User: My target is a Rieske domain-containing protein from Chloroflexota, possibly just one domain of it. What site does my 64-residue minibinder face?

Target sequence: MGKRVMIGNAADVPATGLKTFNAEGTPIVVARVGERYCAVVNKCPHLGLPIAGGKVENGVITCPFHNSRFDMCTGKNLDWVQGVVGVKLPEWSRRIIALGKEPTPIQSFNVTEEDGKLFVEV

Starting binder: PPEFERALSPAERAEFERHLRELGNSPAGYARAIRRKDRRLERAGDPEARRLFRLTAHPFLQLQ

Modelled complex:
Amino acid sequence: MGKRVMIGNAADVPATGLKTFNAEGTPIVVARVGERYCAVVNKCPHLGLPIAGGKVENGVITCPFHNSRFDMCTGKNLDWVQGVVGVKLPEWSRRIIALGKEPTPIQSFNVTEEDGKLFVEV
Amino acid sequence: PPEFERALSPAERAEFERHLRELGNSPAGYARAIRRKDRRLERAGDPEARRLFRLTAHPFLQLQ
């Protein structure tokens, strides 16, 4: 059972897109997905690069560096290392840029809202 | 590992540039986008993340 940490105001999360918060020193990325909030760590599991610059569509965040895609609500990896900086590359080149890293989920967090404040369990 | 440092052959480069054009990107615009990401990582002060990013970008573009 994890620790429940207040991270900030729900009003700061845009209706579309994302907002970065800090959970006791850990940067996290939060988006509104339907009627709830979903969050992942601001660290792509491929090479540890920040994912906050990524595009969010339908609860799916795309890493801005190597185009991996993750379900923000579950952390599930949907696509792994598809290219570089928004451009999908041929399969042989994608194998090179993977640098031996296998498909890996991103850490996700349960998000709750109480009285306009957001909380995550860490 | 030699695969991480391999430069693109002329044929591989031509295929890469054709792929960029099919996606609506230009090679010059793409290079600028990569350099912008590199500078952002430099400012963030994470030299290992920057090194790994540059390693993955090097085979396709010449960062300077």

Reply: The site is largely hydrophobic. Target loops supply L47, L49, P50, P64 to H66, L99 and much of the stretch from V84 to P90, beside a helix carrying W92, S93, I96 and I97. All structures and effects of replacements here are computed predictions, not measurements.

User: Binder Y30, in helix 2, touches target V84, V85 and V87 and hydrogen-bonds to the V84 backbone. Can I order Y30F without worrying about losing binding?

Reply: Yes, binding is predicted to improve, and Y30F enters the current lead. Phenylalanine gives up the hydrogen bond but keeps all three valines. This greasy patch probably suits a ring with no hydroxyl to bury.

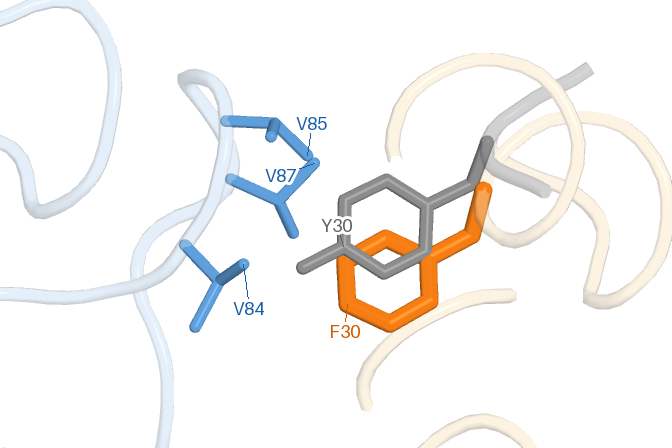
Y30F, with the old side chain gray, the new one orange, and target V84, V85 and V87 blue. In every panel, a dashed line is a polar contact in that particular model; only those that persist from model to model count as bonds in the text.

User: Binder L8 sits in a loop against target W92. After L8W, does binding go down?

Reply: Yes, predicted binding goes down. Tryptophan still meets W92, but binder F4 replaces R6 against target I96, and binder F60 leaves target S93. The larger ring may shift its neighbours.

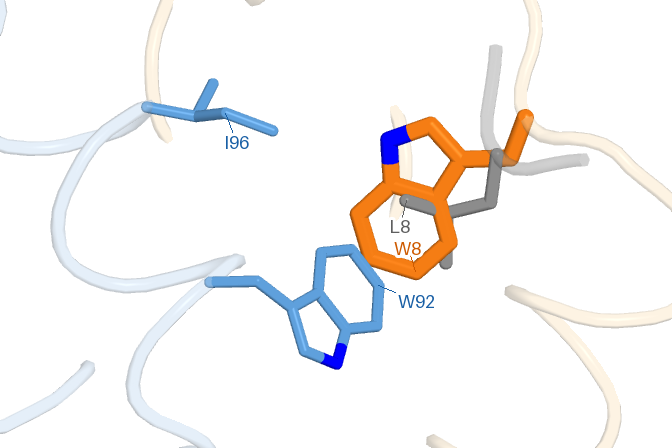
L8W beside target W92 and I96.

User: Binder H19, in helix 1, touches target L89 and P90 and hydrogen-bonds to the K88 backbone. Tell me whether H19R gains or loses affinity.

Reply: It loses a great deal of predicted affinity. Of those partners, arginine keeps only P90. Its long, positively charged side chain may be unwelcome by this mostly nonpolar loop and target K88, so the missing hydrogen bond need not be the cause.

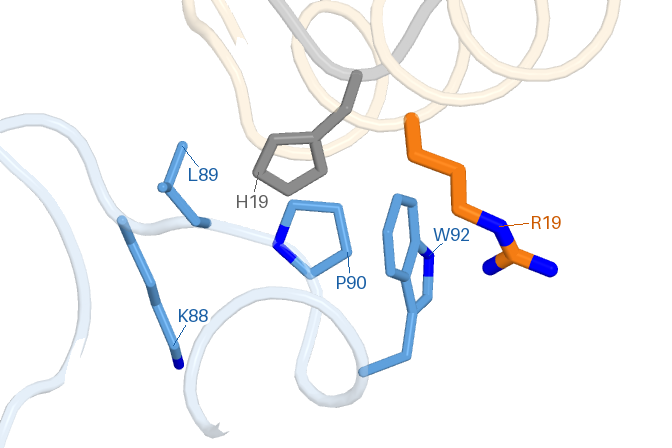
H19R with target K88, L89, P90 and W92.

User: Binder L41, in helix 2, rests on target L49, P50 and F65. Quick sanity check on L41K: gain, loss, or wash?

Reply: A predicted loss. Lysine makes no lasting target contact. Its charge probably favors water over the hydrophobic patch that leucine covers.

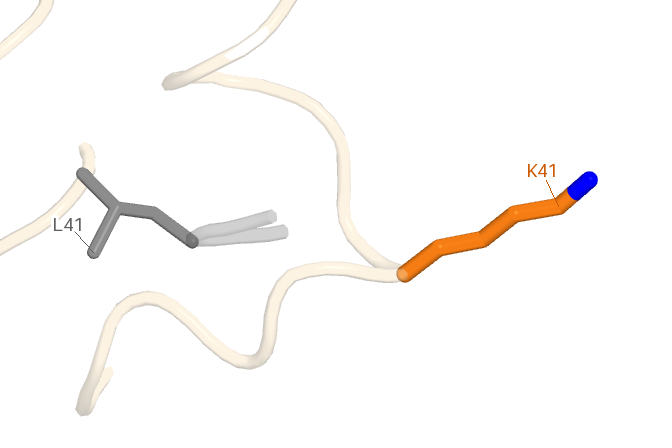
L41K, with the old binder overlaid on the new pose and no target residue near enough to draw.

User: Back to binder L8 and its contact with target W92. How does L8Y look for binding?

Reply: Very poor; modelled binding deteriorates sharply. Tyrosine reaches W92, but binder R6 and F60 lose target I96 and S93, respectively. An aromatic ring seems to fit badly here, though the contacts don't explain why tyrosine fares worse than tryptophan.

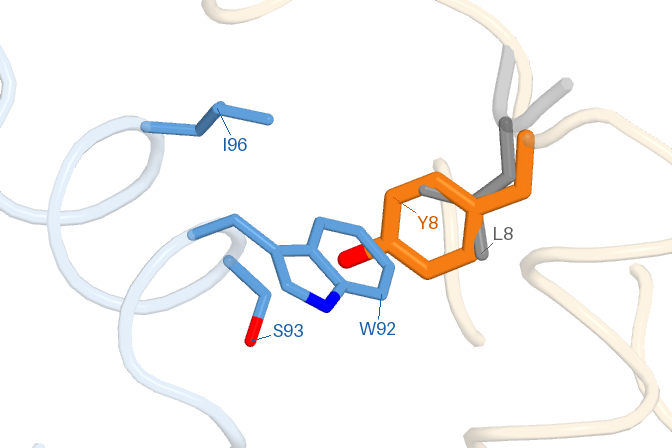
L8Y with target W92, S93 and I96.

User: Binder F60, in helix 3, lies against target L89, S93 and I97. How would you describe the impact of F60L on binding?

Reply: Negative, the predictions suggest. Leucine trades all three for target V84. It is hydrophobic too, but probably lacks the ring's reach across this surface.

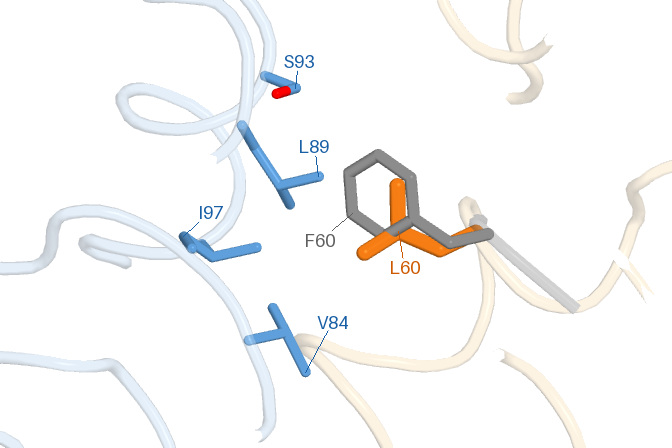
F60L among target V84, L89, S93 and I97.

User: Binder E12, in helix 1, also touches target W92. Can I order E12Y without risking binding?

Reply: No, binding is expected to drop. Tyrosine contacts W92, while binder L8 loses it. The new ring may displace a useful neighbour instead of adding to it.

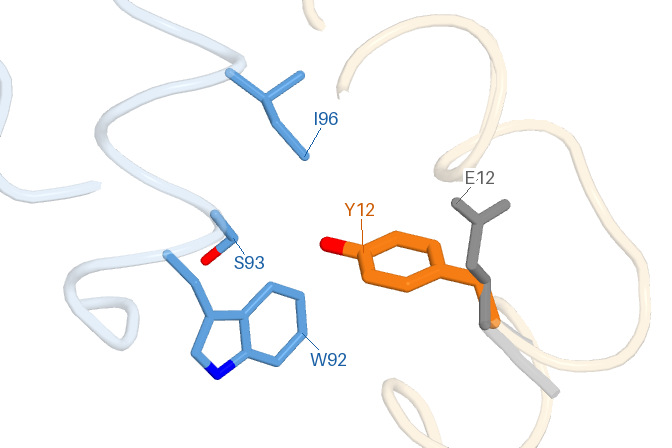
E12Y near target W92, S93 and I96, with the old binder overlaid on the new pose.

User: Binder F30 covers target V84, V85 and V87. Does binding fall with F30Q?

Reply: Yes, it falls in the prediction. Glutamine restores the hydrogen bond to the V84 backbone but packs only against V87, and binder A33 loses target V85. The polar bond apparently cannot repay the lost ring packing. The current lead still carries Y30F alone.

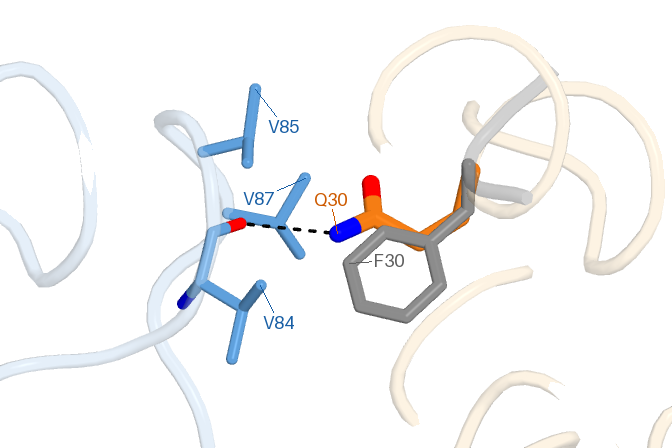
F30Q against target V84, V85 and V87.

User: Binder F16, in helix 1, contacts target L89. Tell me whether the F16M variant gains or loses affinity.

Reply: It gains predicted affinity, so F16M joins Y30F in the current lead. Methionine keeps L89 and adds target P90 and W92. Binder F30 now reaches L89 too, and binder F60 meets target V84. A flexible chain probably follows this surface better than a rigid ring.

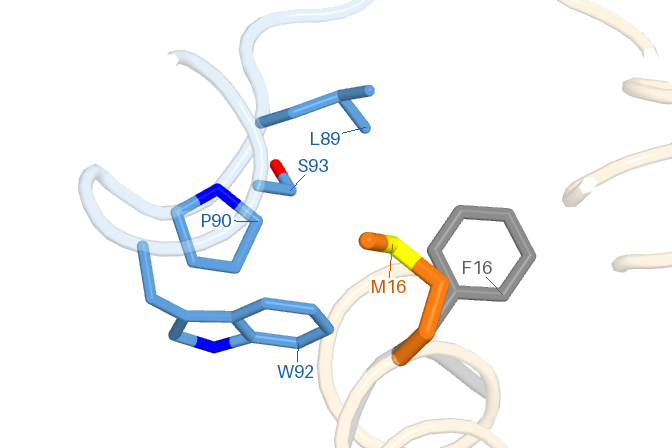
F16M with target L89, P90, W92 and S93.

User: Binder L52, in helix 3, leans on target L47. Quick check on L52K: gain, loss, or wash?

Reply: A large predicted loss. Lysine still touches L47 and even hydrogen-bonds to its backbone, but binder I34 loses target V85, and binder K37 loses target P64. A charge at this nonpolar contact may disturb how helix 2 sits.

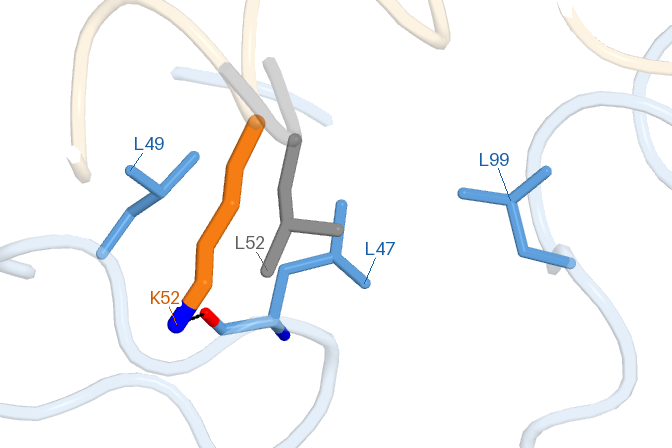
L52K near target L47, L49 and L99.

User: Binder E3, in the opening loop, has no stable target contact. How does E3Y look for binding?

Reply: Unremarkable, with predicted binding about unchanged, so E3 stays. Tyrosine finds no partner either, and binder F60 slips off target V84 at no evident cost. This position probably lies outside the interface.

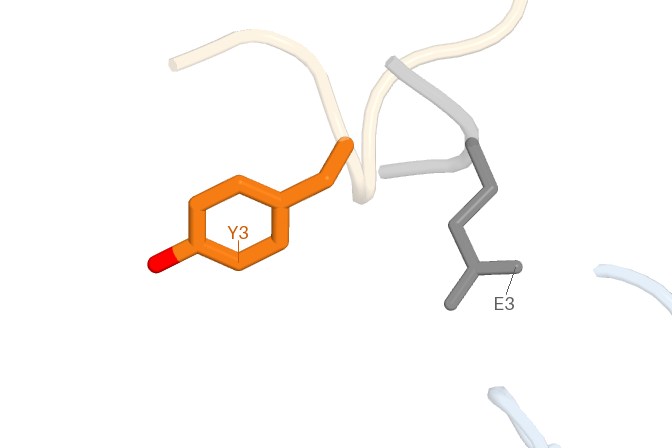
E3Y, with the old binder overlaid on the new pose and no target residue close enough to show.

User: In the current lead, binder F60 touches target V84, L89 and I97. How would you describe the impact of F60H?

Reply: Most likely negative, going by the prediction. Histidine keeps L89 and hydrogen-bonds to target S93, but loses V84 and I97. The smaller, more polar ring probably offers too little hydrophobic surface.

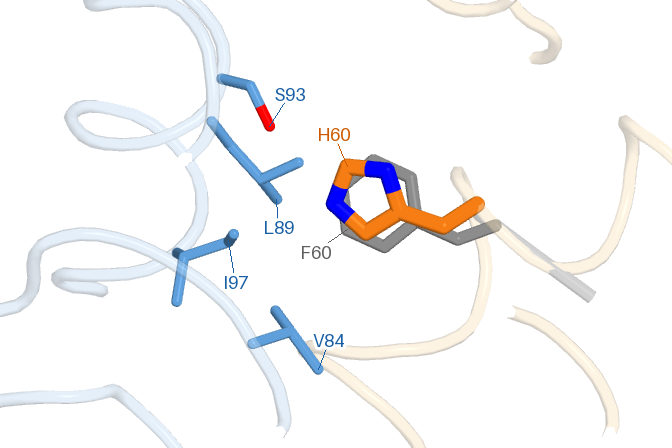
F60H among target V84, L89, S93 and I97.

User: Binder K37, in helix 2, lies along target P64, F65 and V85. Can I order K37Y without losing binding?

Reply: Yes, binding is expected to hold steady, though the replacement is not carried forward. Tyrosine meets the same three residues, while binder I34 loses V85. Lysine's hydrocarbon stem seems to provide enough packing already.

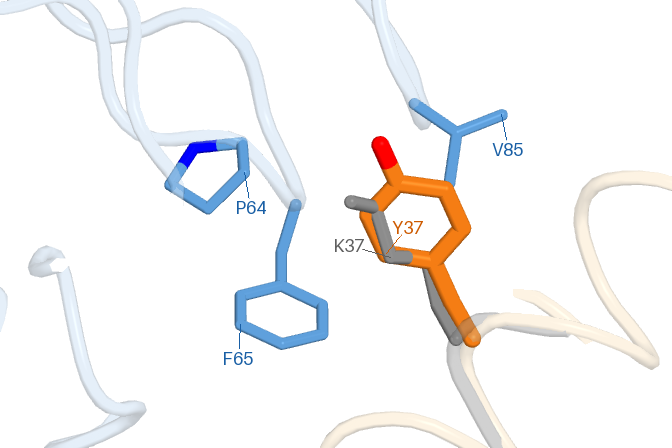
K37Y against target P64, F65 and V85.

User: Returning to binder F60, on target V84, L89 and I97: does binding go down after F60Y?

Reply: No, predicted binding stays level, and F60 remains. Tyrosine touches L89 and hydrogen-bonds to target S93, just as histidine does, so contacts alone don't separate them. A large, six-membered aromatic ring may be what counts.

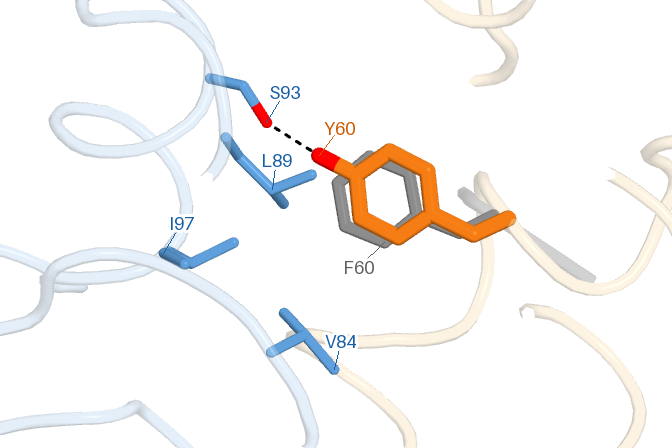
F60Y among target V84, L89, S93 and I97.

User: Binder H19 still bonds to the target K88 backbone and touches L89 and P90. Tell me whether H19I gains or loses affinity.

Reply: Neither; computed affinity is about the same, and H19 stays. Isoleucine keeps only P90, while binder E15 moves from target W92 to P90 and binder L20 reaches target V87. The hydrogen bond thus looks dispensable, which points to arginine's charge or length as the trouble in the earlier round.

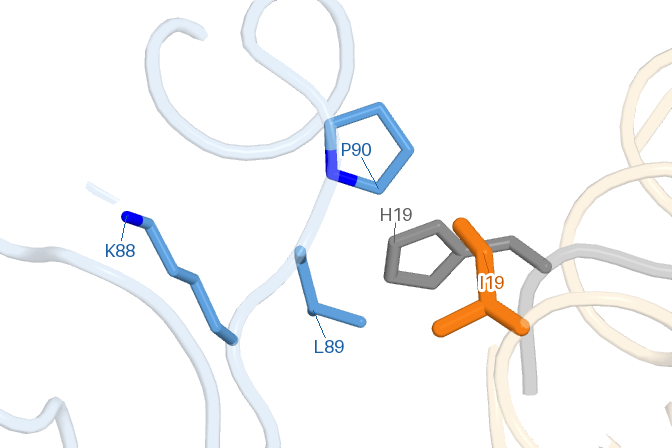
H19I beside target K88, L89 and P90.

User: Binder N25, in a loop, only grazes target V87. Is N25V a gain, a loss, or a wash?

Reply: A predicted gain, and N25V joins Y30F and F16M in the current lead. Valine has no persistent target contact, and binder I34 loses target V85, so the contacts don't explain it. One guess is an effect on the shape of the binder's own loop.

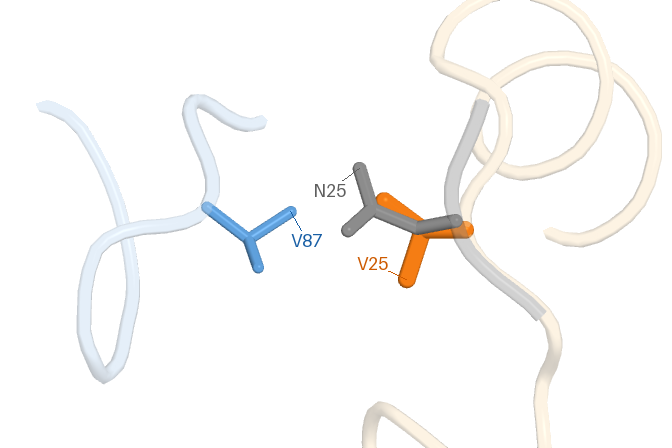
N25V near target V87.

User: With binder L8 still against target W92, how does L8V look for binding?

Reply: Poor; predicted binding weakens. Valine loses steady contact with the target, probably because it is too short. With both aromatic replacements also faring worse, leucine seems the best fit of the four.

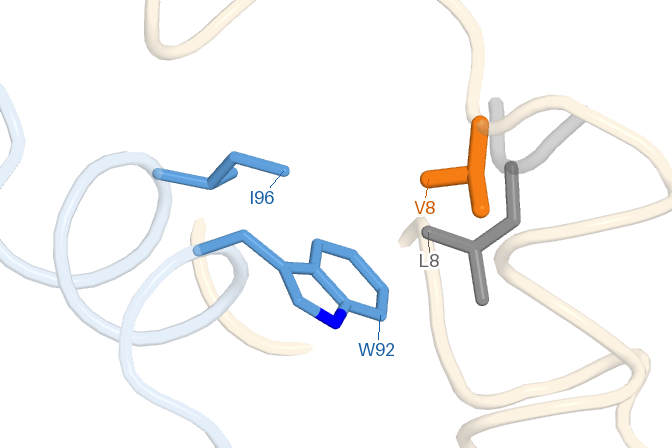
L8V with target W92 and I96.

User: Binder A49, in helix 3, just brushes target L49. How would you describe the impact of A49M?

Reply: Negligible, by the prediction, so A49 stays. Methionine settles against target G48 and L49, but the extra packing may only offset the cost of holding a flexible chain still.

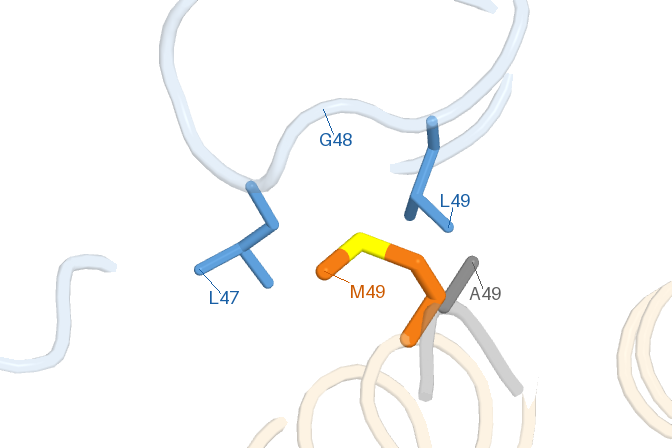
A49M beside target L47, G48 and L49.

User: Binder F30 now spans target V84, V85, V87 and L89. Can I order F30I without worrying about binding?

Reply: No, binding is predicted to drop steeply. Isoleucine holds only V87, although binder I34 regains V85. A short, branched chain apparently cannot cover the patch as a flat ring does.

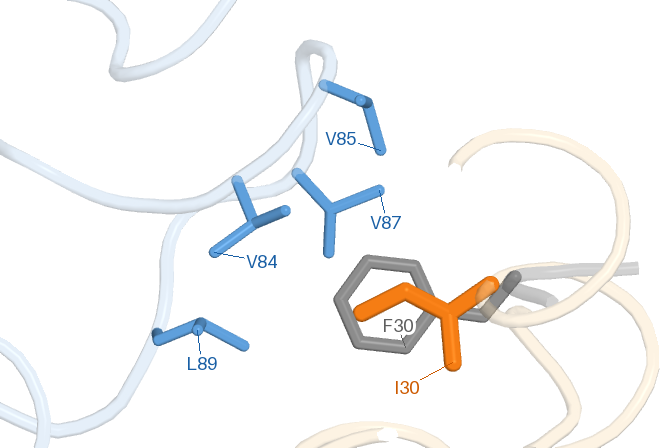
F30I with target V84, V85, V87 and L89.

User: Which design comes out best overall?

Reply: The one carrying Y30F, F16M and N25V. It is predicted to bind far better than the start, with a confidently modelled interface.

Final binder: PPEFERALSPAERAEMERHLRELGVSPAGFARAIRRKDRRLERAGDPEARRLFRLTAHPFLQLQ

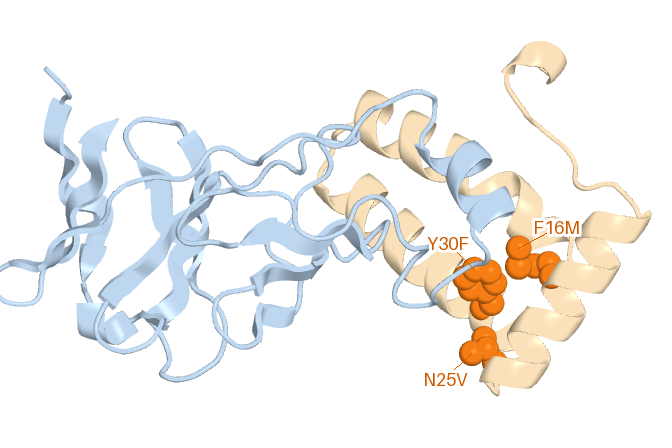
The whole final complex, with the target pale blue, the binder pale orange, and side chains that differ from the start as orange spheres.

User: So what does this target want from a binder?

Reply: The predictions favor closely fitted nonpolar packing. At binder position 30, that means phenylalanine across the target's valines. Position 16 suits a flexible methionine against target L89, P90 and W92, and position 60 needs phenylalanine or tyrosine near target L89. Leucine is favored at position 8 against target W92, at 41 against target L49, P50 and F65, and at 52 against target L47. Valine at binder position 25 helps for unclear reasons.

Binder F53 also contacts target L49, F65 and V85, and binder T56 hydrogen-bonds to target H66, though no round tests either. Binder position 19 accepts histidine or isoleucine, and 37 accepts lysine or tyrosine.

On the binder, the predictions argue against positive charge at 19, 41 or 52, aromatic rings at 8 or 12, a shorter chain at 8, and giving up the large ring at 30 or 60. They give no support to trading hydrophobic fit for a new hydrogen bond.